Designing a minibinder against a Bacteroides glycosyltransferase

The binder covers a mostly helical, largely hydrophobic surface of a Bacteroides glycosyltransferase, where leucines and isoleucines lie among tyrosines and a phenylalanine.

Target sequence: MKYLLVDLSGKVDNYDKALYQALEKELSKGKSSIQLLIPGHGLIRLIPNKFSQTEFIVKRLIKALEGLINYIYLLLFVSFKKIDVIHFQWLPFVEVVGIEKYILYLLHVLSPQTKVILTIHNIYPHGVKSMSDSGKQKYKKRFRDTCRNIDNIIVHTESSKMEVIKEFDFVPDIISIVHHGVFIPKIRISKKEFCKKINMLYYSLVCKLIIKELMF

Starting binder, 70 residues: SVISILKKVMNALKSAPGPGAPVLFTVMLVFLIVLFAINDDDDDEEAFEELKEFMREFREFMQRFRDDDD

Predicted structure:
Amino acid sequence: MKYLLVDLSGKVDNYDKALYQALEKELSKGKSSIQLLIPGHGLIRLIPNKFSQTEFIVKRLIKALEGLINYIYLLLFVSFKKIDVIHFQWLPFVEVVGIEKYILYLLHVLSPQTKVILTIHNIYPHGVKSMSDSGKQKYKKRFRDTCRNIDNIIVHTESSKMEVIKEFDFVPDIISIVHHGVFIPKIRISKKEFCKKINMLYYSLVCKLIIKELMF
Amino acid sequence: SVISILKKVMNALKSAPGPGAPVLFTVMLVFLIVLFAINDDDDDEEAFEELKEFMREFREFMQRFRDDDD
């Protein structure tokens, strides 16, 4: 099994690397492989971390170009490599424009066997929370339309699951709950209240199980 | 239309493919997607169905360069 972990935002590199390392450890026990794709590691980074107090508009335009170049690379990657799972941590354009609706559709056209997973970390991104009610409704429709091309959605809590169903009218069957960072308790430890610690090893194990269900 | 122009370019590339043809055409298709996403105000299902059909033709074009079945 060939797994791509993708985050085009480049904003949470340490989190993505920790998740990658945990998934790699579990997947290496079988004949599976994982590749991390983030700007500066497998993908292009156009904005150096150390620079720039430049204009916000210029940075946004350069970041948008970076995103488009990286989607071109991902489409080429999928066209020439057999990929079983693409797991997105973020969709960088959906807040403003529906590019990913078409990109995700094209990914499945190019590679019908590929399963696409999206983790929803925040139901409403920071920029969406400040929108008018009309703007929020437009975002909800765009996000729902985009996710028609997502095979499985990961959320971190039952509360988040209920909220995404309510807000986006998702079918519950495509939503999986993966709690952050808990050592998996033994089966017979049910009388203990759950440790609320987030553990990347637990997250990677549950992601592996979700992928196994999607493949079968 | 833009899709009609891209079909002509794709047909020309089929006739004389260079090693950069898959890359060039992927760039052109992403550009078309951006245009659809920005100018879309109408939910013109016929235009989207035409785009979907073109994407299937694009898959067939890209498959001519694929060699991972070995």
């Amino acid at each position: 099994m060939k797994y791509l972990l993708v985050d085009l935002s480049g904003k949470v590199d340490n989190y993505d690397k920790a998740l990658y390392q945990a998934l790699e450890k579990e997947l290496s026990k079988g004949k599976s492989s994982i590749q991390l794709l983030i700007p500066g590691h497998g993908l292009i980074r156009l904005i150096p971390n150390k620079f720039s107090q430049t204009e916000f508009i210029v940075k946004r335009l350069i970041k948008a170009l970076e995103g488009l170049i990286n989607y071109i690379y991902l489409l080429l990657f999928v066209s020439f490599k057999k990929i079983d799972v693409i797991h997105f941590q973020w969709l960088p354009f959906v807040e403003v424009v529906g590019i990913e609706k078409y990109i995700l559709y094209l990914l499945h056209v190019l590679s019908p066997q590929t399963k696409v997973i999206l983790t929803i970390h925040n139901i409403y991104p920071h920029g969406v929370k400040s929108m008018s009610d009309s703007g929020k409704q437009k975002y909800k429709k765009r996000f729902r339309d985009t996710c028609r091309n997502i095979d499985n959605i990961i959320v971190h809590t039952e509360s988040s699951k209920m909220e995404v169903i309510k807000e986006f009218d998702f079918v519950p069957d495509i939503i999986s709950i993966v709690h952050h960072g808990v050592f998996i308790p033994k089966i017979r430890i049910s009388k203990k209240e759950f440790c609320k610690k987030i553990n990347m090893l637990y997250y990677s194990l549950v992601c592996k199980l979700i992928i196994k269900e999607l493949m079968f | 239309s833009v899709i009609s122009i891209l079909k002509k370019v794709m047909n020309a590339l089929k006739s004389a493919p260079g090693p950069g043809a898959p890359v060039l055409f992927t760039v052109m298709l992403v550009f078309l997607i951006v245009l659809f996403a920005i100018n879309d105000d109408d939910d013109d299902e016929e235009a989207f169905e035409e785009l979907k059909e073109f994407m299937r033709e694009f898959r067939e074009f890209m498959q001519r360069f694929r060699d991972d079945d070995d």

The binder's helix 2 lies across target I72, L76, I99 and Y102, while helix 3 runs from target Y102 past L106 to F80. Residues belong to the binder unless marked as the target's. Each mutant is made from the running best, initially the starting design, and its substitutions carry forward only if it improves on that design. However plausible, all structures and binding effects here are computed, not measured.

1. What is the expected effect of A37P/F48M/L51P/R66H on binding? Prediction: greatly diminished. Originally A37, F48 and L51 gather around target Y102, and R66 meets target S79. The mutant has no reliable placement. Proline lacks the backbone NH that helical hydrogen bonding needs, so both contact helices may be disrupted.

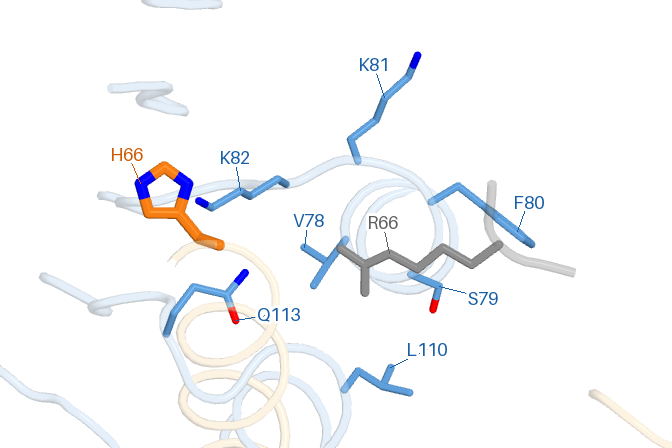
R66H, overlaid on the earlier pose near target S79 and F80, with the old side chain gray, the new one orange and target residues blue. In every panel, a dashed line is a polar contact in that particular model; the description keeps to bonds found in a majority of the models.

2. How should A37P/D68E bind relative to the running best? Prediction: likely much impaired. P37 keeps alanine's contacts with target I99 and Y102 but loses target G98, and V34 leaves target I99. Position 68 stays acidic and peripheral, so proline in helix 2 is the likelier cause.

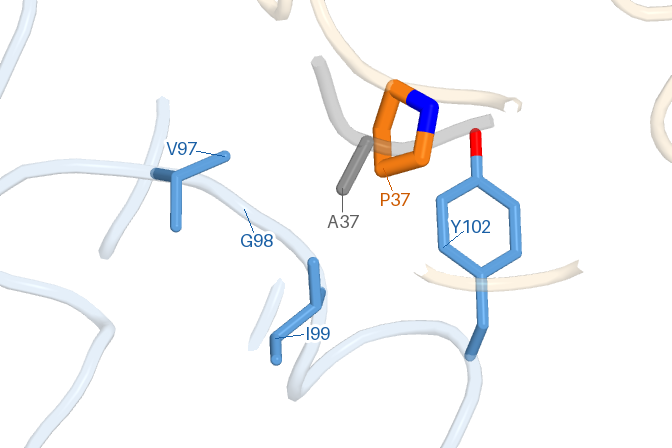
A37P beside target G98, I99 and Y102.

3. Should P22V/F65R be avoided? Prediction: yes, modelled binding drops. P22 and F65 both rest against target F80, one from each helix. V22 only grazes target L76, and R65 finds no lasting partner. R66 now reaches target F80, but apparently cannot replace the lost nonpolar packing.

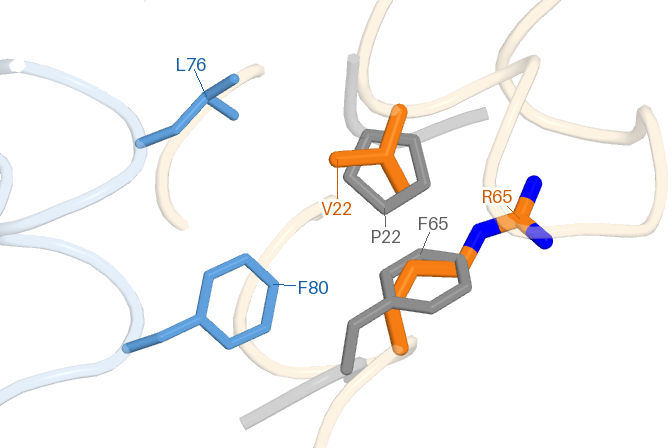
P22V/F65R with target L76 and F80.

4. What is A37S/F58H/F65R/D68S expected to do to binding? Prediction: diminish it. S37 keeps only target I99, H58 keeps target L110 but not L106, and R65 again gives up target F80. More polar side chains probably suit these hydrophobic patches poorly.

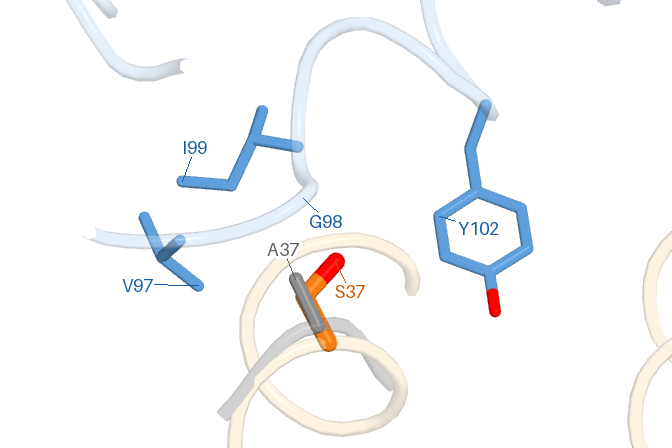
A37S beside target G98, I99 and Y102.

5. How does I33V/A37L/F48L/R56Q compare with the running best? Prediction: binding is likely far weaker. I33, A37 and F48 all touch target Y102 beforehand, and the mutant cannot be placed with confidence. Leucine may be too bulky where alanine sits against target G98, though its effect is not isolated.

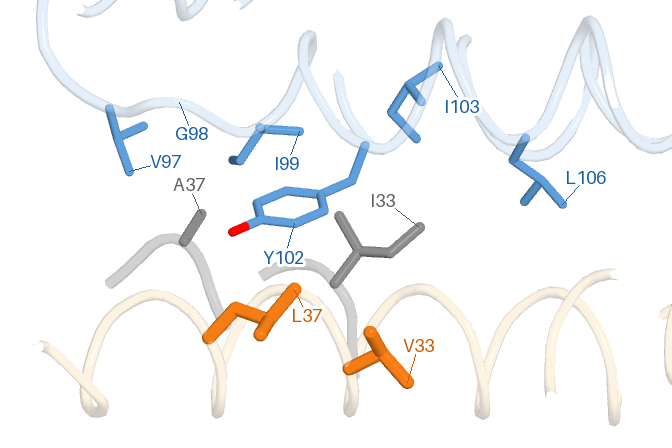
I33V/A37L, overlaid on the earlier pose near target G98, Y102 and I103.

6. Should V27W/K52F/M55L/R56M be avoided? Prediction: yes, expected binding falls sharply. In the running best, V27 meets target I72, K52 meets target Y105, and M55 spans target Y102, Y105 and L106. No dependable complex emerges. All the replacements are hydrophobic, which suggests that shape matters as well as greasiness.

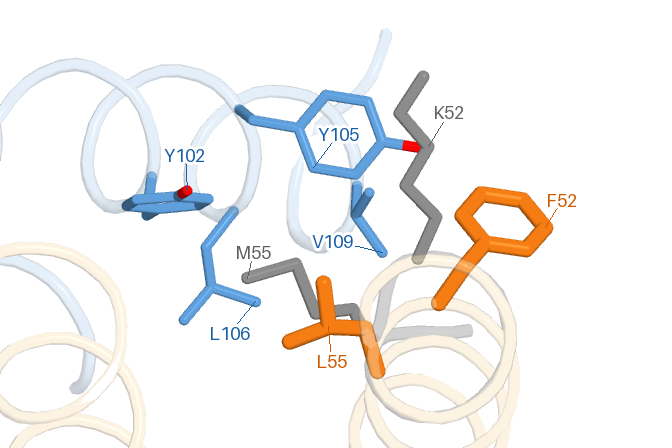
K52F/M55L with target Y102, Y105 and L106.

7. What effect on binding is expected from V27I/L29R/A37L/F58D? Prediction: a large decrease. L29 and F58 cover target L106 from separate helices, whereas the mutant's position is uncertain. Burying charges against a leucine is probably costly, and L37 may add crowding.

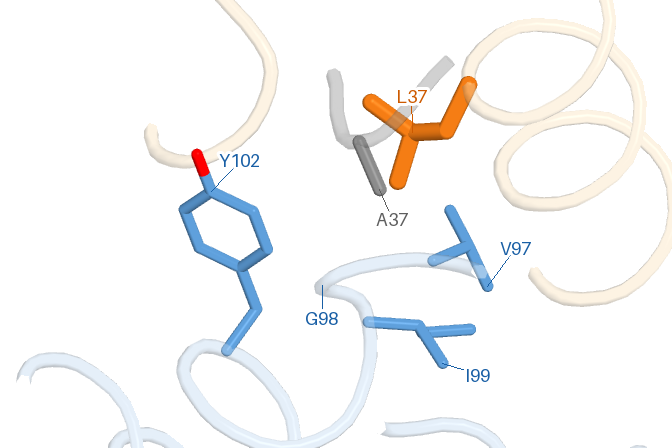
A37L beside target G98, I99 and Y102.

8. How should L29E/V30F/F36L/A37N fare against the running best? Prediction: likely much poorer binding. These helix 2 positions normally meet a stretch including target L106, I72 and Y102. No convincing arrangement is found, so the new charge at 29 and extra bulk at 30 and 37 are only possible causes.

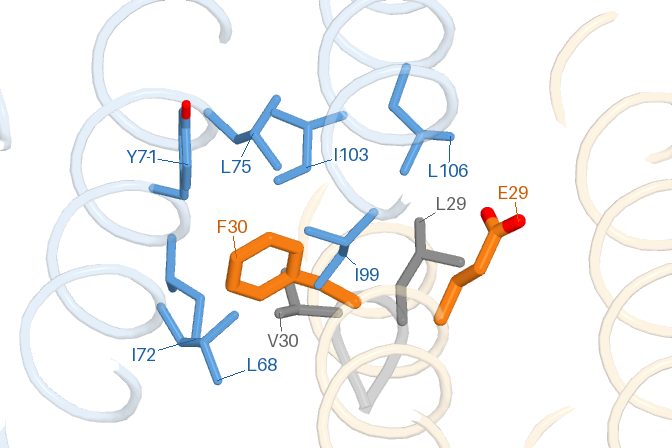
L29E/V30F with target I72, L75 and L106.

9. Is V30T/A37R/K52D/D68A one to avoid? Prediction: yes, computed binding drops steeply. V30 on target I72 and A37 on target G98, I99 and Y102 give way to polar or charged residues, and the binder has no settled position. Arginine seems especially hard to fit into alanine's space.

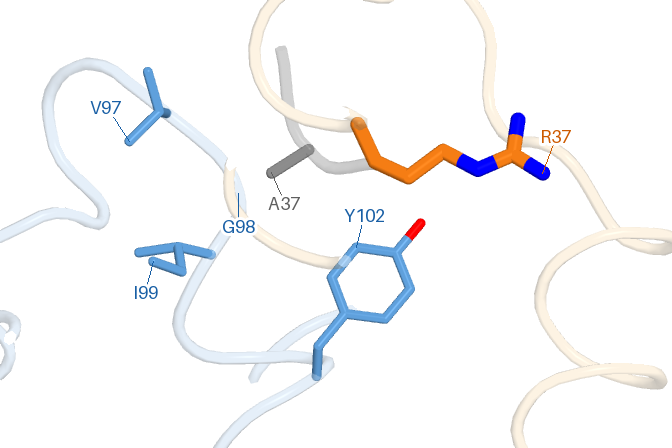
A37R beside target G98, I99 and Y102.

10. What is the expected effect of V23I/L29I/I38T/M55Q? Prediction: greatly diminished binding. V23 and I38 are marginal contacts, while L29 and M55 both press on target L106. Altered branching at 29 or polarity at 55 could spoil that packing, but the modelled complex is too uncertain to tell.

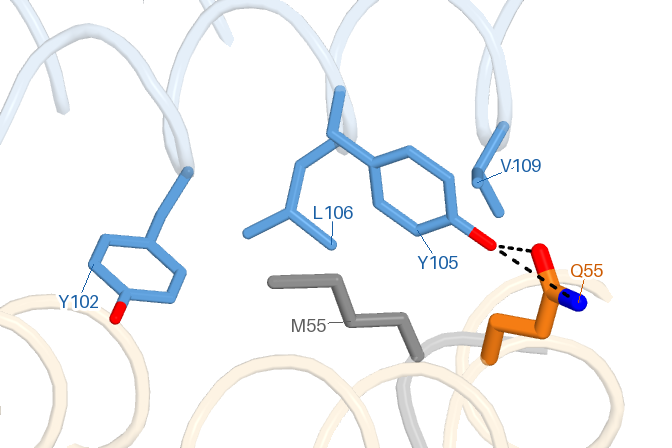
M55Q with target Y102, Y105 and L106.

11. How should P22V/M55Q/F65L/R66K bind relative to the running best? Prediction: likely severely impaired. P22, F65 and R66 originally cover target F80 and S79, and the mutant has no trustworthy placement. Glutamine again puts an amide where methionine meets target L106, plausibly adding to any disturbance around target F80.

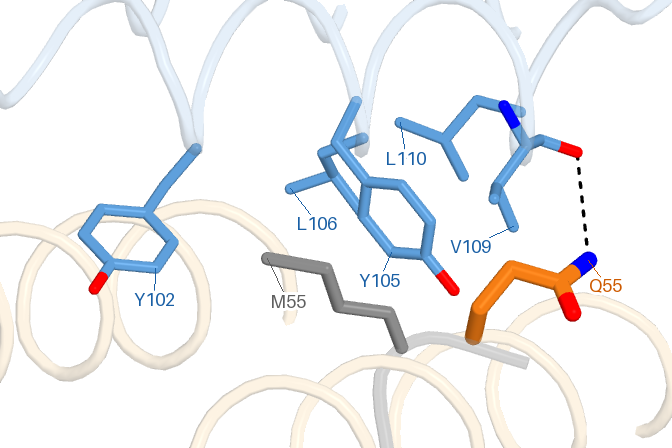
M55Q with target Y105, L106 and L110.

12. Should I38V/L51I/F58V/D68E be avoided? Prediction: yes, modelled binding declines. V38 still skims target V97, and I51 keeps target Y102. The smaller V58 holds target L110 but no longer reaches target L106. Losing the ring's bulk may matter, although four substitutions share the result.

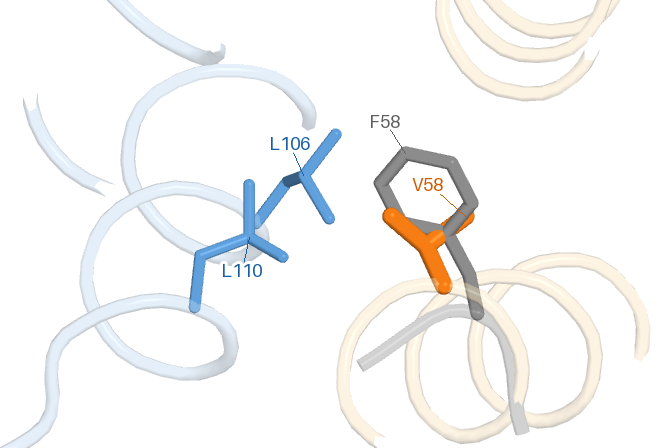
F58V with target L106 and L110.

13. What is L51D/R66I expected to do to binding? Prediction: weaken it greatly. These helix 3 positions start against target Y102 and S79 respectively, and their new contacts cannot be assigned reliably. Aspartate is charged and a poor helix former, making it a plausible cause.

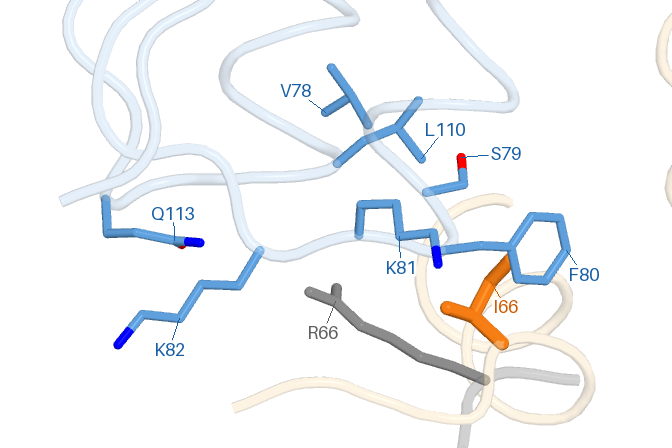
R66I, overlaid on the earlier pose near target S79 and F80.

14. How does P22I/V23I/F25T/F48L compare with the running best? Prediction: binding is likely improved. I22 keeps proline's contact with target F80, I23 still grazes target L76, position 25 stays off the interface, and L48 retreats to a light touch on target Y102. Elsewhere, I33 gains target I99 and R66 gains target F80. F58 loses target L106, so that contact appears dispensable. Isoleucine may suit helix 2 while preserving nonpolar packing, but no substitution earns the credit alone. All four carry forward.

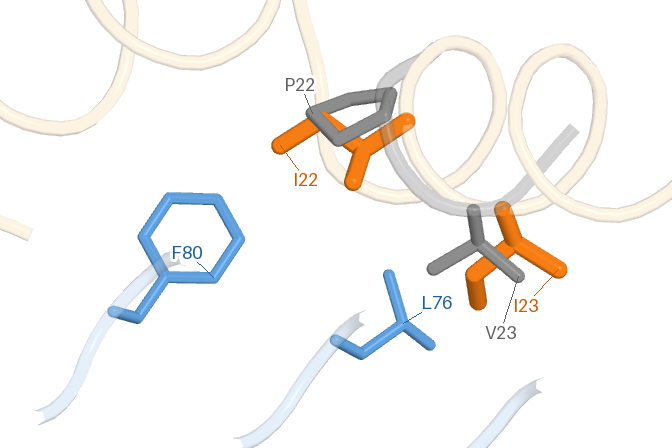
P22I/V23I with target L76 and F80.

15. Should F36V/A37L/M55W/F65M be avoided? Prediction: yes, expected binding falls far below the new running best. There, F36 and A37 touch target Y102, M55 touches target Y105 and L106, and F65 meets target F80. The mutant lacks a credible bound arrangement, perhaps because it crowds 37 and 55 while removing the rings at 36 and 65.

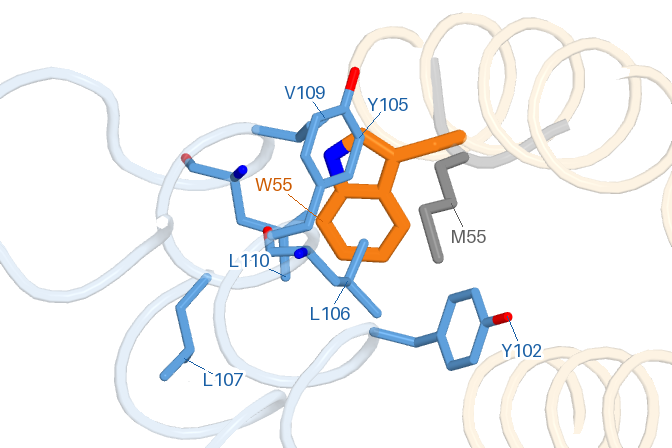
M55W, overlaid on the earlier pose near target Y105 and L106.

16. What effect on binding is expected from V27I/M62V? Prediction: enhanced binding. I27 stays on target I72 with an extra carbon, while shortening residue 62 moves its contact from target F80 to S79. P19 now reaches target F80 and I23 settles onto target L76, although L51 leaves target Y102. These modest hydrophobic changes may seat the start of helix 2 more closely. Both carry forward.

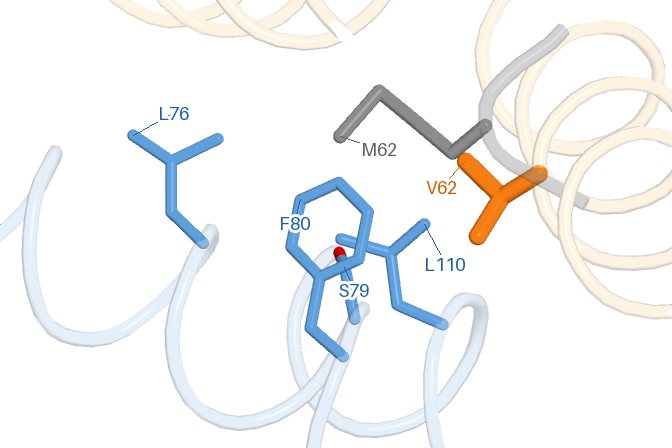
M62V with target L76, S79 and F80.

17. How should L48E/F61Q fare against the running best? Prediction: likely much weaker binding. Where L48 only brushes target Y102, E48 lies against it, hydrogen-bonds to it and forms a salt bridge with target K101. R56 also gains a hydrogen bond to target Y105, but T26 loses target I72 and A37 loses target Y102. These mixed changes do not readily explain so large a drop. Neither F61 nor Q61 holds a target contact, so that substitution might affect the binder's own fold.

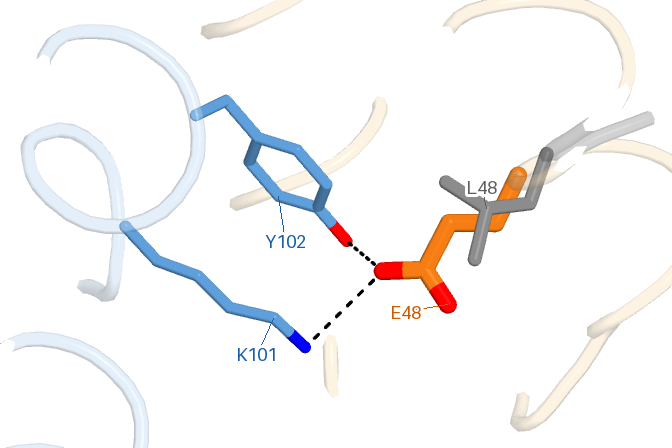
L48E with target K101 and Y102.

The best design overall is mutant 16, which carries P22I/V23I/F25T/V27I/F48L/M62V. It is predicted to bind better than the start, through a confidently modelled interface.

Final binder: SVISILKKVMNALKSAPGPGAIILTTIMLVFLIVLFAINDDDDDEEALEELKEFMREFREFVQRFRDDDD

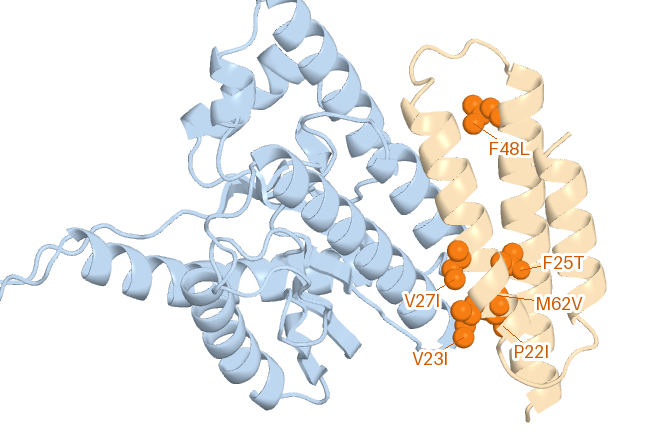
The final complex, with the target pale blue, the binder pale orange and side chains that differ from the start as orange spheres.

For this target, the predictions favor a closely fitted hydrophobic face on two helices. Helix 2 carries isoleucines at 22, 23 and 27 against target F80, L76 and I72 respectively. T26, L29, V30, I33, V34 and F36 continue that face, with small A37 against target G98, I99 and Y102. Helix 3 supplies flexible M55 for target Y105 and L106, compact V62 for target S79, and aromatic F58 and F65 for target L110 and F80. Polar contacts sit at the edges: D40 pairs with target K101, while R59 and R66 hydrogen-bond to the backbone of target V109 and S79.

The predictions disfavor proline at 37 or 51, charges on the hydrophobic face, and every tested replacement of A37, M55, F58 or F65. An added salt bridge is no guarantee of improvement. Because the substitutions always come in groups, each of these position preferences remains an inference.